Q: The target is phage tail assembly chaperone G from Bacillales, possibly a single domain of it: MANLKRNMIELVKDVKEGEIVTEKYLTPVFVPLKVVYEAVDLMGELNQLGKATEEGQEIDEKEIIYKMLEFTVKLYKGAFTKEQLEDGLHGPDAITTLQDQIIFIAQGKQTNATKEYLAKKN

The starting nanobody, numbered sequentially along its chain, is: QVQLQESGGGLVQAGGSLRLSCAASGHADSIYITGWFRQAPGKEREFVGAIDLRLGGTSYADSVKDRFTISRDNAKNTVYLEMNNLKPEDTAVYYCAAALLASFRYNRQENYDYWGQGTQVTVSS

The predicted pose of the binder on its target:
């Protein structure tokens, strides 16, 4: 196998006078099918959460966010801790960023940011 | 930038069906969620339903559940609202809206970044 699909996550490390310092991480070269099962289960929970929110039911949004954080740390084989991930995600788009990692594993869809990053490395 | 254009509205008798279309252009690939809202004269805009274009899930307001269906055609960047068994109380201007970020609150109109112009649906007795 010459090149396996990878995805990227970018974490903020510092903000200085409007300059944002980040670090980029790639998923492992190989991600086994067992991890796909975990992603599929989590996608199911996310879909059910959306329905409950629209029906006015009480939602434990923090619990699902914590599950997405734990999944992402595991996916990147501990290249960062859960705390580092929490501190490095820009809050307004954090849910999108975390869901993109789950979608990548479950469906093979790379983010545009990943495609741009990998294109530059060549 | 995203532009949305609704179509397919019109006059229909009670019990009838209509399919509305929401065609997206510009940076349409950036859309995460497409929602449908409606506004009857003198009333506030209310949520009808939404589709998460990344996860594939759909959600509906209780008043339209089991009568309305949201689907999509990714090749055409178009989302559809199929409305069956229409009732006079479904009479409204229908709007589609796009959100570029995921959220857990699909029924909140403030979570949508772009809006169409609206299409009139009138259901007669």
């Amino acid at each position: 196998m010459a090149n396996l699909k990878r995805n990227m996550i970018e974490l903020v490390k510092d903000v200085k006078e409007g300059e944002i310092v980040t670090e980029k991480y790639l998923t492992p070269v190989f991600v086994p099918l067992k991890v796909v099962y975990e992603a599929v289960d989590l996608m199911g929970e996310l879909n059910q959460l959306g329905k409950a929110t629209e029906e006015g039911q009480e939602i434990d949004e923090k619990e699902i966010i914590y599950k997405m954080l734990e999944f992402t740390v595991k996916l990147y084989k501990g290249a960062f801790t859960k705390e580092q991930l929490e501190d490095g995600l820009h809050g307004p788009d954090a849910i999108t960023t975390l869901q993109d990692q789950i979608i990548f594993i479950a469906q093979g869809k790379q983010t545009n940011a990943t495609k741009e990053y990998l294109a530059k490395k060549n | 930038q995203v532009q949305l254009q609704e179509s397919g509205g019109g006059l229909v008798q009670a019990g009838g069906s209509l399919r509305l279309s929401c065609a997206a252009s510009g940076h349409a690939d950036s859309i995460y969620i497409t929602g449908w809202f409606r506004q009857a004269p003198g009333k506030e805009r209310e949520f009808v339903g939404a589709i998460d274009l990344r996860l594939g899930g759909t959600s509906y307001a209780d008043s339209v559940k089991d009568r309305f269906t949201i689907s999509r055609d990714n090749a055409k960047n178009t989302v559809y609202l199929e409305m069956n068994n229409l009732k006079p109380e479904d009479t409204a201007v229908y709007y589609c809206a796009a959100a570029l970020l995921a959220s857990f609150r699909y029924n909140r109109q403030e979570n949508y970044d772009y809006w169409g112009q609206g299409t009139q649906v009138t259901v007669s007795s």

A: Every structure and binding change here is a computational prediction rather than a measurement.

Q: How does Tyr32Ala/Gly57Ser stack up against the starting nanobody?

A: Roughly level in predicted binding. These substitutions remove an aromatic ring from CDR1 and add a small polar side chain to CDR2. Neither design settles into a credible pose, so the tie says little about either position. The start remains the incumbent.

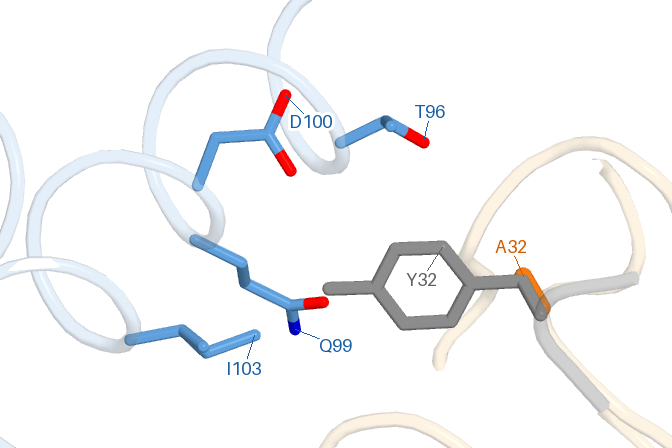
Tyr32Ala near target Thr96, Gln99, Asp100 and Ile103, with the old side chain gray, the new one orange and target residues blue. These views use one predicted model apiece and draw its polar contacts as dashes; only those that persist from model to model count as bonds in the text.

Q: What's the likely effect of Ala50Tyr/Leu55Ser/Ala102Asn/Asn107Arg?

A: Likely a loss in binding, so the start stays. The first two substitutions are in CDR2 and the others in CDR3. With no dependable pose before or after, contacts cannot explain the loss.

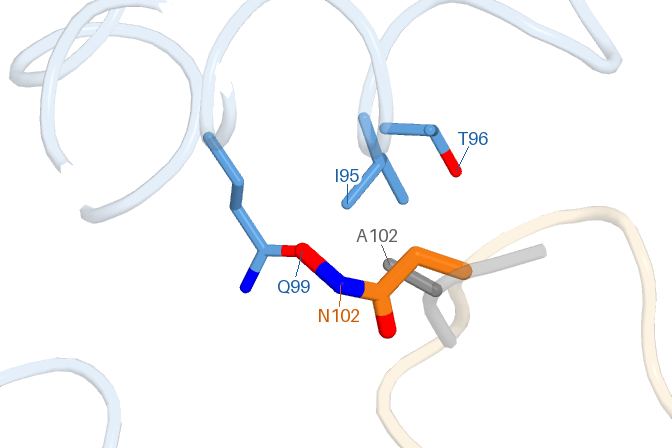
Ala102Asn near target Ile95, Thr96 and Gln99.

Q: Would the Leu101Gln variant bind less well than the incumbent?

A: No, it is predicted to bind better, and it becomes the incumbent. The nanobody now has a defined pose, although Gln101 in CDR3 makes no consistent contact with the target. A polar amide may suit this spot better than a hydrophobic leucine, but the contacts don't establish that.

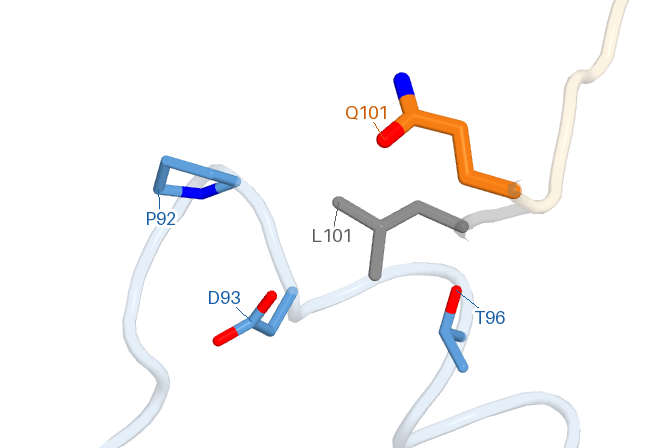
Leu101Gln near target Pro92, Asp93 and Thr96.

Q: Is Leu55Gly/Asn107Val a gain-of-affinity pair?

A: No, it sharply reduces predicted affinity and is dropped. In the incumbent, Leu55 rests against the target's hydrophobic Met43, Leu46 and Ile103, while Asn107 only grazes target Glu54. The variant has no reliable pose. Removing the leucine side chain is the likelier cause, though this step doesn't separate the substitutions.

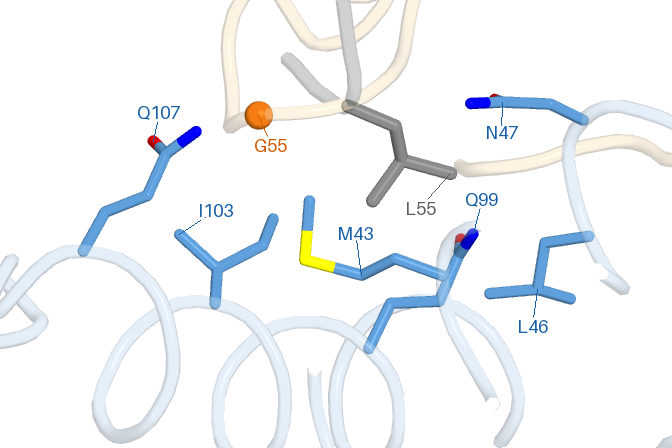
Leu55Gly near target Met43, Leu46, Asn47, Gln99, Ile103 and Gln107.

Q: Which way does binding move with Arg54Gln?

A: Steeply upward in the model, making this the incumbent. Arg54 in CDR2 forms a salt bridge with target Asp100. Glutamine instead hydrogen-bonds to both Gln99 and Asp100, keeping the contact with target Ile103 and the backbone hydrogen bond to target Gln107.

Nearby, the nanobody's Tyr32 now leans on Asp100 and hydrogen-bonds to it. Its Leu55 gives up Ile103 but gains a backbone hydrogen bond to target Asn47. The shorter, neutral side chain seems to allow a polar network worth more than the salt bridge.

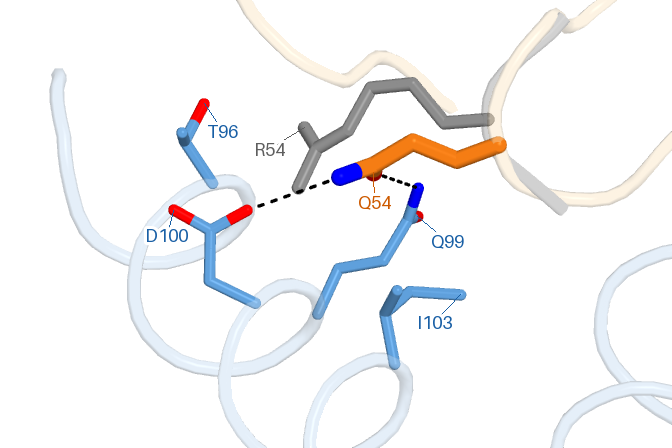
Arg54Gln near target Thr96, Gln99, Asp100 and Ile103.

Q: Can I order Phe104Lys without worrying about losing binding?

A: No, binding likely drops a long way, so Phe104 stays. This CDR3 residue sits among target Leu46, Leu49, Glu61, Ile64, Ile65, Met68 and Ile95. With lysine, the pose becomes uncertain. Burying a charge in so hydrophobic a pocket is probably too costly, even with Glu61 nearby.

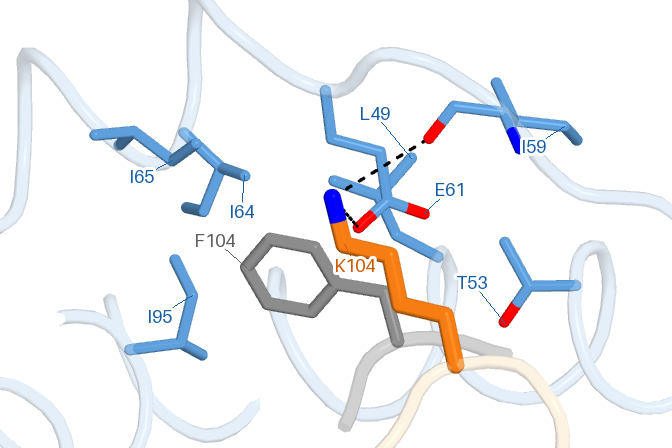
Phe104Lys near target Leu49, Glu61, Ile64, Ile65 and Ile95.

Q: How does Phe104Leu/Asn107Met compare with the incumbent?

A: It is predicted to fall far behind, and the incumbent stands. Leucine keeps position 104 hydrophobic but changes its size and shape, while methionine replaces an asparagine with no lasting hold on the target. No trustworthy pose emerges, so the contacts can't show why the pair fares badly in this setting.

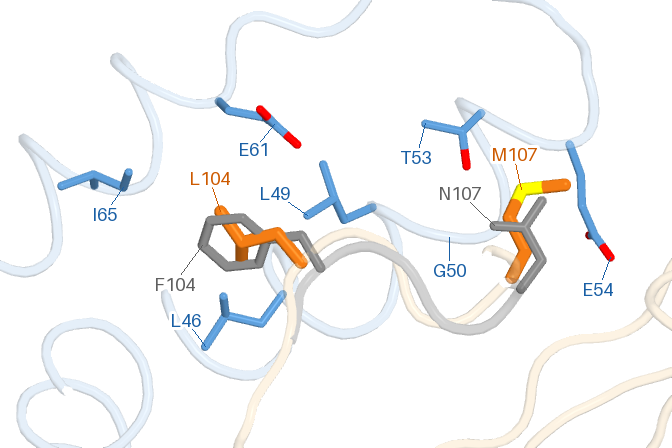
Phe104Leu/Asn107Met near target Leu46, Leu49, Gly50, Thr53, Glu54, Glu61 and Ile65.

Q: What should I expect from Tyr106Leu/Arg108Ile?

A: Likely a gain in binding, and both substitutions are carried forward. Neither CDR3 position touches the target consistently, before or after. An effect on the loop's shape is possible, but the contacts don't account for the gain.

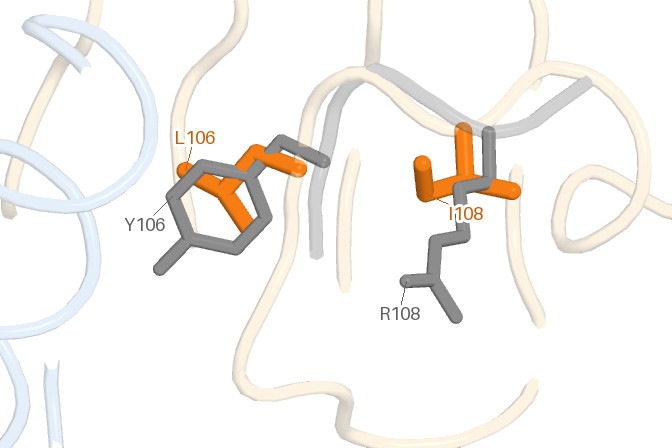
Tyr106Leu/Arg108Ile, with no target residue close enough to be drawn.

Q: Would Asn107Arg weaken binding?

A: Yes, it is expected to, so Asn107 stays. Arginine lies against target Glu54, which asparagine only brushes, but forms no salt bridge with it. Meanwhile the nanobody's Phe104 loses touch with target Met68. The added contact may come at the expense of the fit in the hydrophobic pocket.

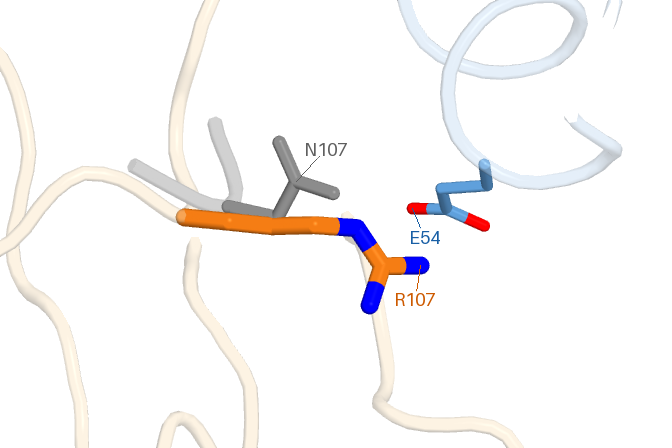
Asn107Arg beside target Glu54.

Q: Does Ser59Gly/Asn107Tyr raise affinity?

A: No, predicted affinity is about unchanged, and the incumbent is kept. Ser59 in CDR2 skims target Gly50, Lys51 and Glu54, and glycine is similarly peripheral, with Thr53 in place of Glu54. Tyr107 spreads along the target loop from Ala52 to Glu55. That broader contact brings no net benefit, though the two substitutions could be offsetting each other.

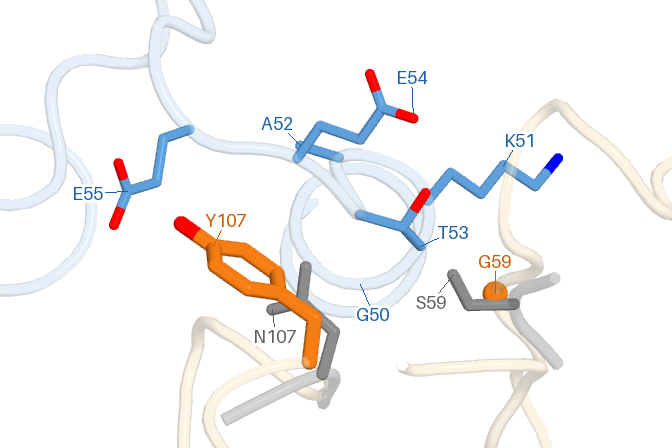
Ser59Gly/Asn107Tyr near target Gly50, Lys51, Ala52, Thr53, Glu54 and Glu55.

Q: In which direction does Leu55Trp shift binding?

A: Sharply downward in the prediction, so leucine stays. Leu55 nestles against target Met43, Leu46 and Gln99, and its backbone hydrogen-bonds to Asn47. Tryptophan contacts Met43 and Ile103 but loses the rest.

The nanobody's Gly57 also loses its backbone bond to Asn47. Its Gln54 releases target Gln99 and Asp100, bonding to Lys109 instead. The bulky ring appears to push CDR2 out of position.

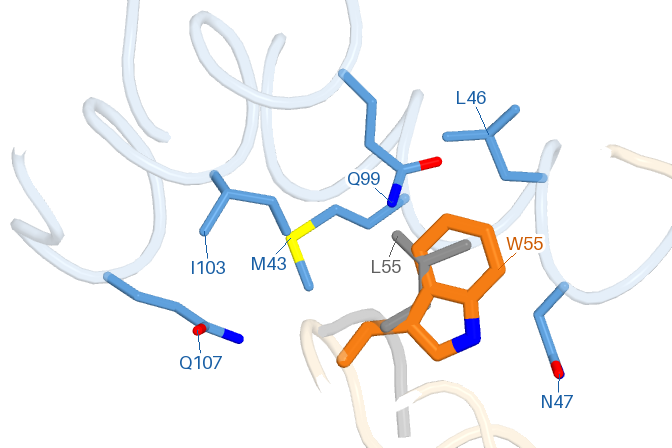
Leu55Trp near target Met43, Leu46, Asn47, Gln99, Ile103 and Gln107.

Q: Could I order Ser103Ala/Phe104Leu/Asn107Met/Ile108Arg without risking binding?

A: By the prediction, yes: binding should improve, and this becomes the incumbent. Leu104 occupies the pocket, losing target Leu46 and Met68 but adding a backbone-to-backbone hydrogen bond with Gly50. Met107 lies against target Thr53 and Glu54. The restored Arg108 forms salt bridges with target Glu55 and Glu61, where isoleucine had no regular partner.

Position 103 still makes no persistent contact. Elsewhere on the nanobody, framework Phe47 now meets target Thr53, and Arg105 meets target Leu49 and Ala52.

Phe104Leu/Asn107Met fared very badly earlier, also with Arg108 present. This variant differs from that one only in Ala103 and Leu106, so the pair's effect seems to depend on the surrounding loop. No single substitution can take the credit.

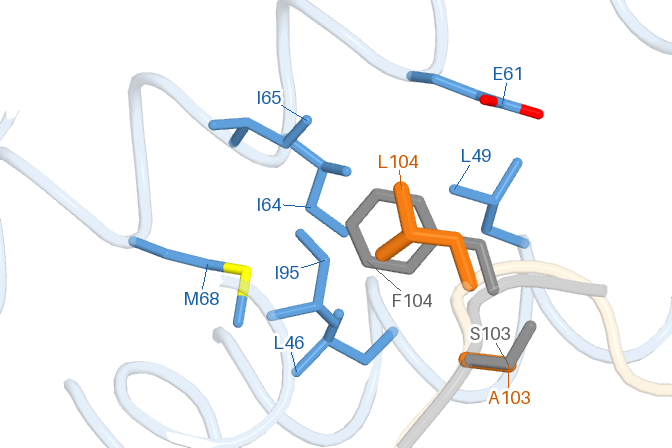
Ser103Ala/Phe104Leu near target Leu46, Leu49, Glu61, Ile64, Ile65, Met68 and Ile95.

Q: Where does Tyr32Trp stand relative to the incumbent?

A: Far behind in modelled binding, so it is set aside. Tyr32 sits against target Thr96 and Asp100 and hydrogen-bonds to the latter. With tryptophan, the nanobody can't be placed reliably. The larger ring lacks tyrosine's hydroxyl and probably can't reproduce that fit.

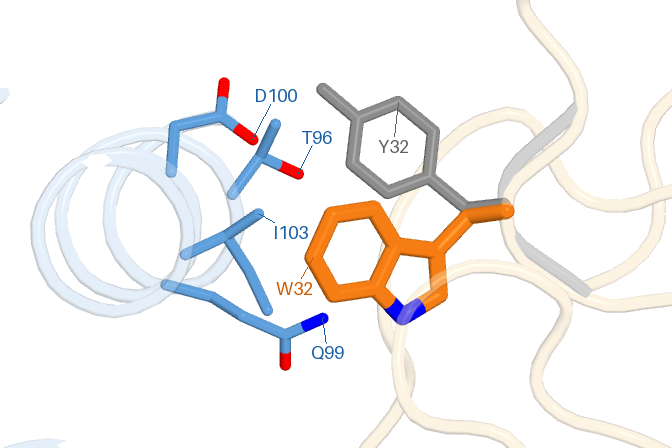
Tyr32Trp laid onto the earlier design's pose, near target Thr96, Gln99, Asp100 and Ile103.

Q: What is Gln54Arg likely to do?

A: It likely costs binding, so glutamine stays. The salt bridge to target Asp100 returns in place of the hydrogen bonds to Gln99 and Asp100. The nanobody's Tyr32 loses its hold on Asp100, and its Leu55 trades target Gln99 for Ile103. This mirrors the earlier step and supports the inference that arginine disrupts its neighbours' contacts.

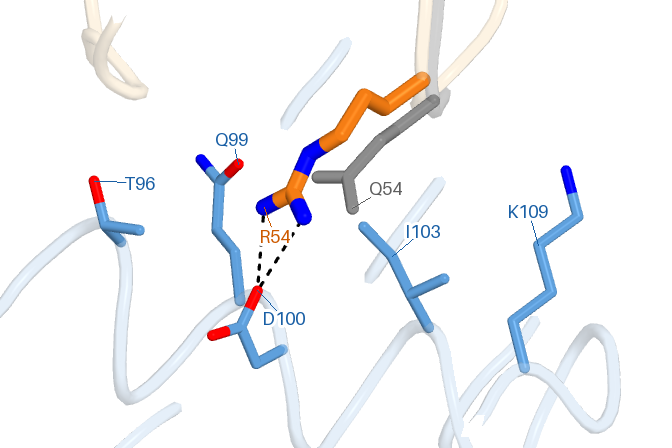
Gln54Arg near target Thr96, Gln99, Asp100, Ile103 and Lys109.

Q: Would Leu55Phe/Gly57Tyr/Ser59Asn/Arg105Asn bind less well?

A: Yes, far less well by prediction, and none of it is kept. All four positions engage the target in the incumbent. Leu55 and Gly57 hydrogen-bond to Asn47 through their backbones, and Ser59 touches Lys51 and bonds to its backbone. Arg105 contacts Leu49 and Ala52, bonds to the Glu54 backbone and pairs with Glu61.

The variant has no convincing pose. Crowding in CDR2 and the lost positive charge in CDR3 are both plausible causes, and they can't be separated here.

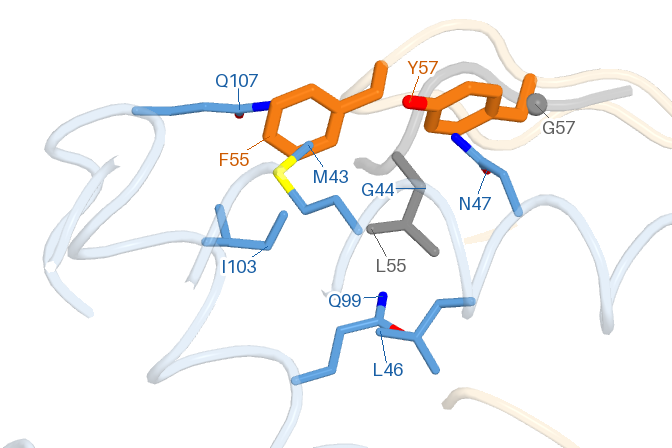
Leu55Phe/Gly57Tyr laid onto the earlier design's pose, near target Met43, Gly44, Leu46, Asn47, Gln99 and Ile103.

Q: Is Leu55Tyr a gain-of-affinity substitution?

A: No, computed affinity falls steeply, and the incumbent holds. Leucine's fit against target Met43, Leu46 and Gln99 gives way to an ill-defined pose. Together with the tryptophan result, this suggests that the site has too little room for a large aromatic ring.

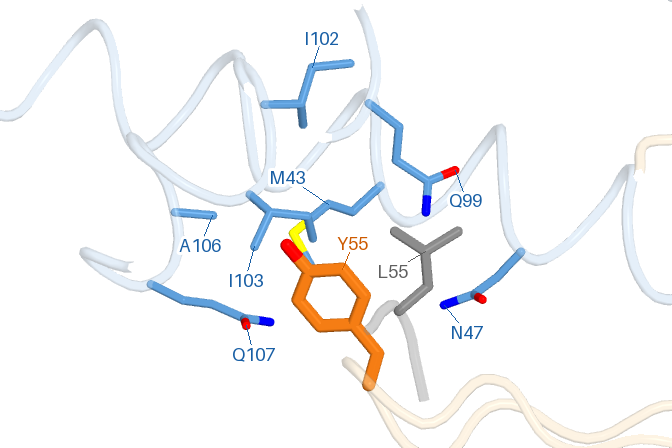
Leu55Tyr laid onto the earlier design's pose, near target Met43, Asn47, Gln99, Ile103 and Gln107.

Q: Which design is best overall?

A: The one carrying Arg54Gln/Leu101Gln/Ser103Ala/Phe104Leu/Tyr106Leu/Asn107Met. It is predicted to bind far better than the start, with a confidently modelled interface.

Its sequence is: QVQLQESGGGLVQAGGSLRLSCAASGHADSIYITGWFRQAPGKEREFVGAIDLQLGGTSYADSVKDRFTISRDNAKNTVYLEMNNLKPEDTAVYYCAAALQAALRLMRQENYDYWGQGTQVTVSS

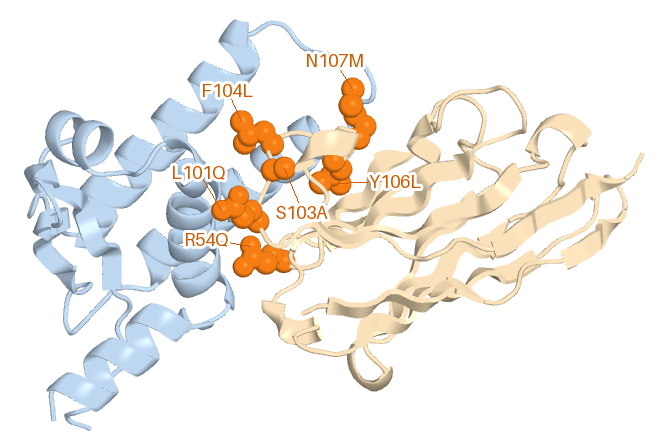
The whole final complex, with the target pale blue, the nanobody pale orange and side chains that differ from the start as orange spheres.

Q: What does this target want from a binder?

A: The predictions favor two hydrophobic anchors with polar contacts around them. Nanobody position 55 suits leucine, against target Met43 and Leu46. Position 104 suits a hydrophobic side chain among target Leu49, Ile64, Ile65 and Ile95: phenylalanine, or leucine when the surrounding loop allows.

At target Gln99 and Asp100, they favor neutral hydrogen-bonding partners, supplied by Gln54 and Tyr32. In the best design, the nanobody's Gln101 also bonds to target Asp93, and its Ala102 sits against Ile95, Thr96 and Gln99. Backbone bonds tie CDR2 to target Asn47 and CDR3 to target Gly50. Arg105 and Arg108 provide positive charge at the acidic patch of target Glu55 and Glu61, though neither is tested alone.

The predictions argue against large aromatics at 55, and probably against very small residues there too. They also disfavor tryptophan at 32, lysine at 104, and arginine at 54 or 107, even with an acidic target residue within reach.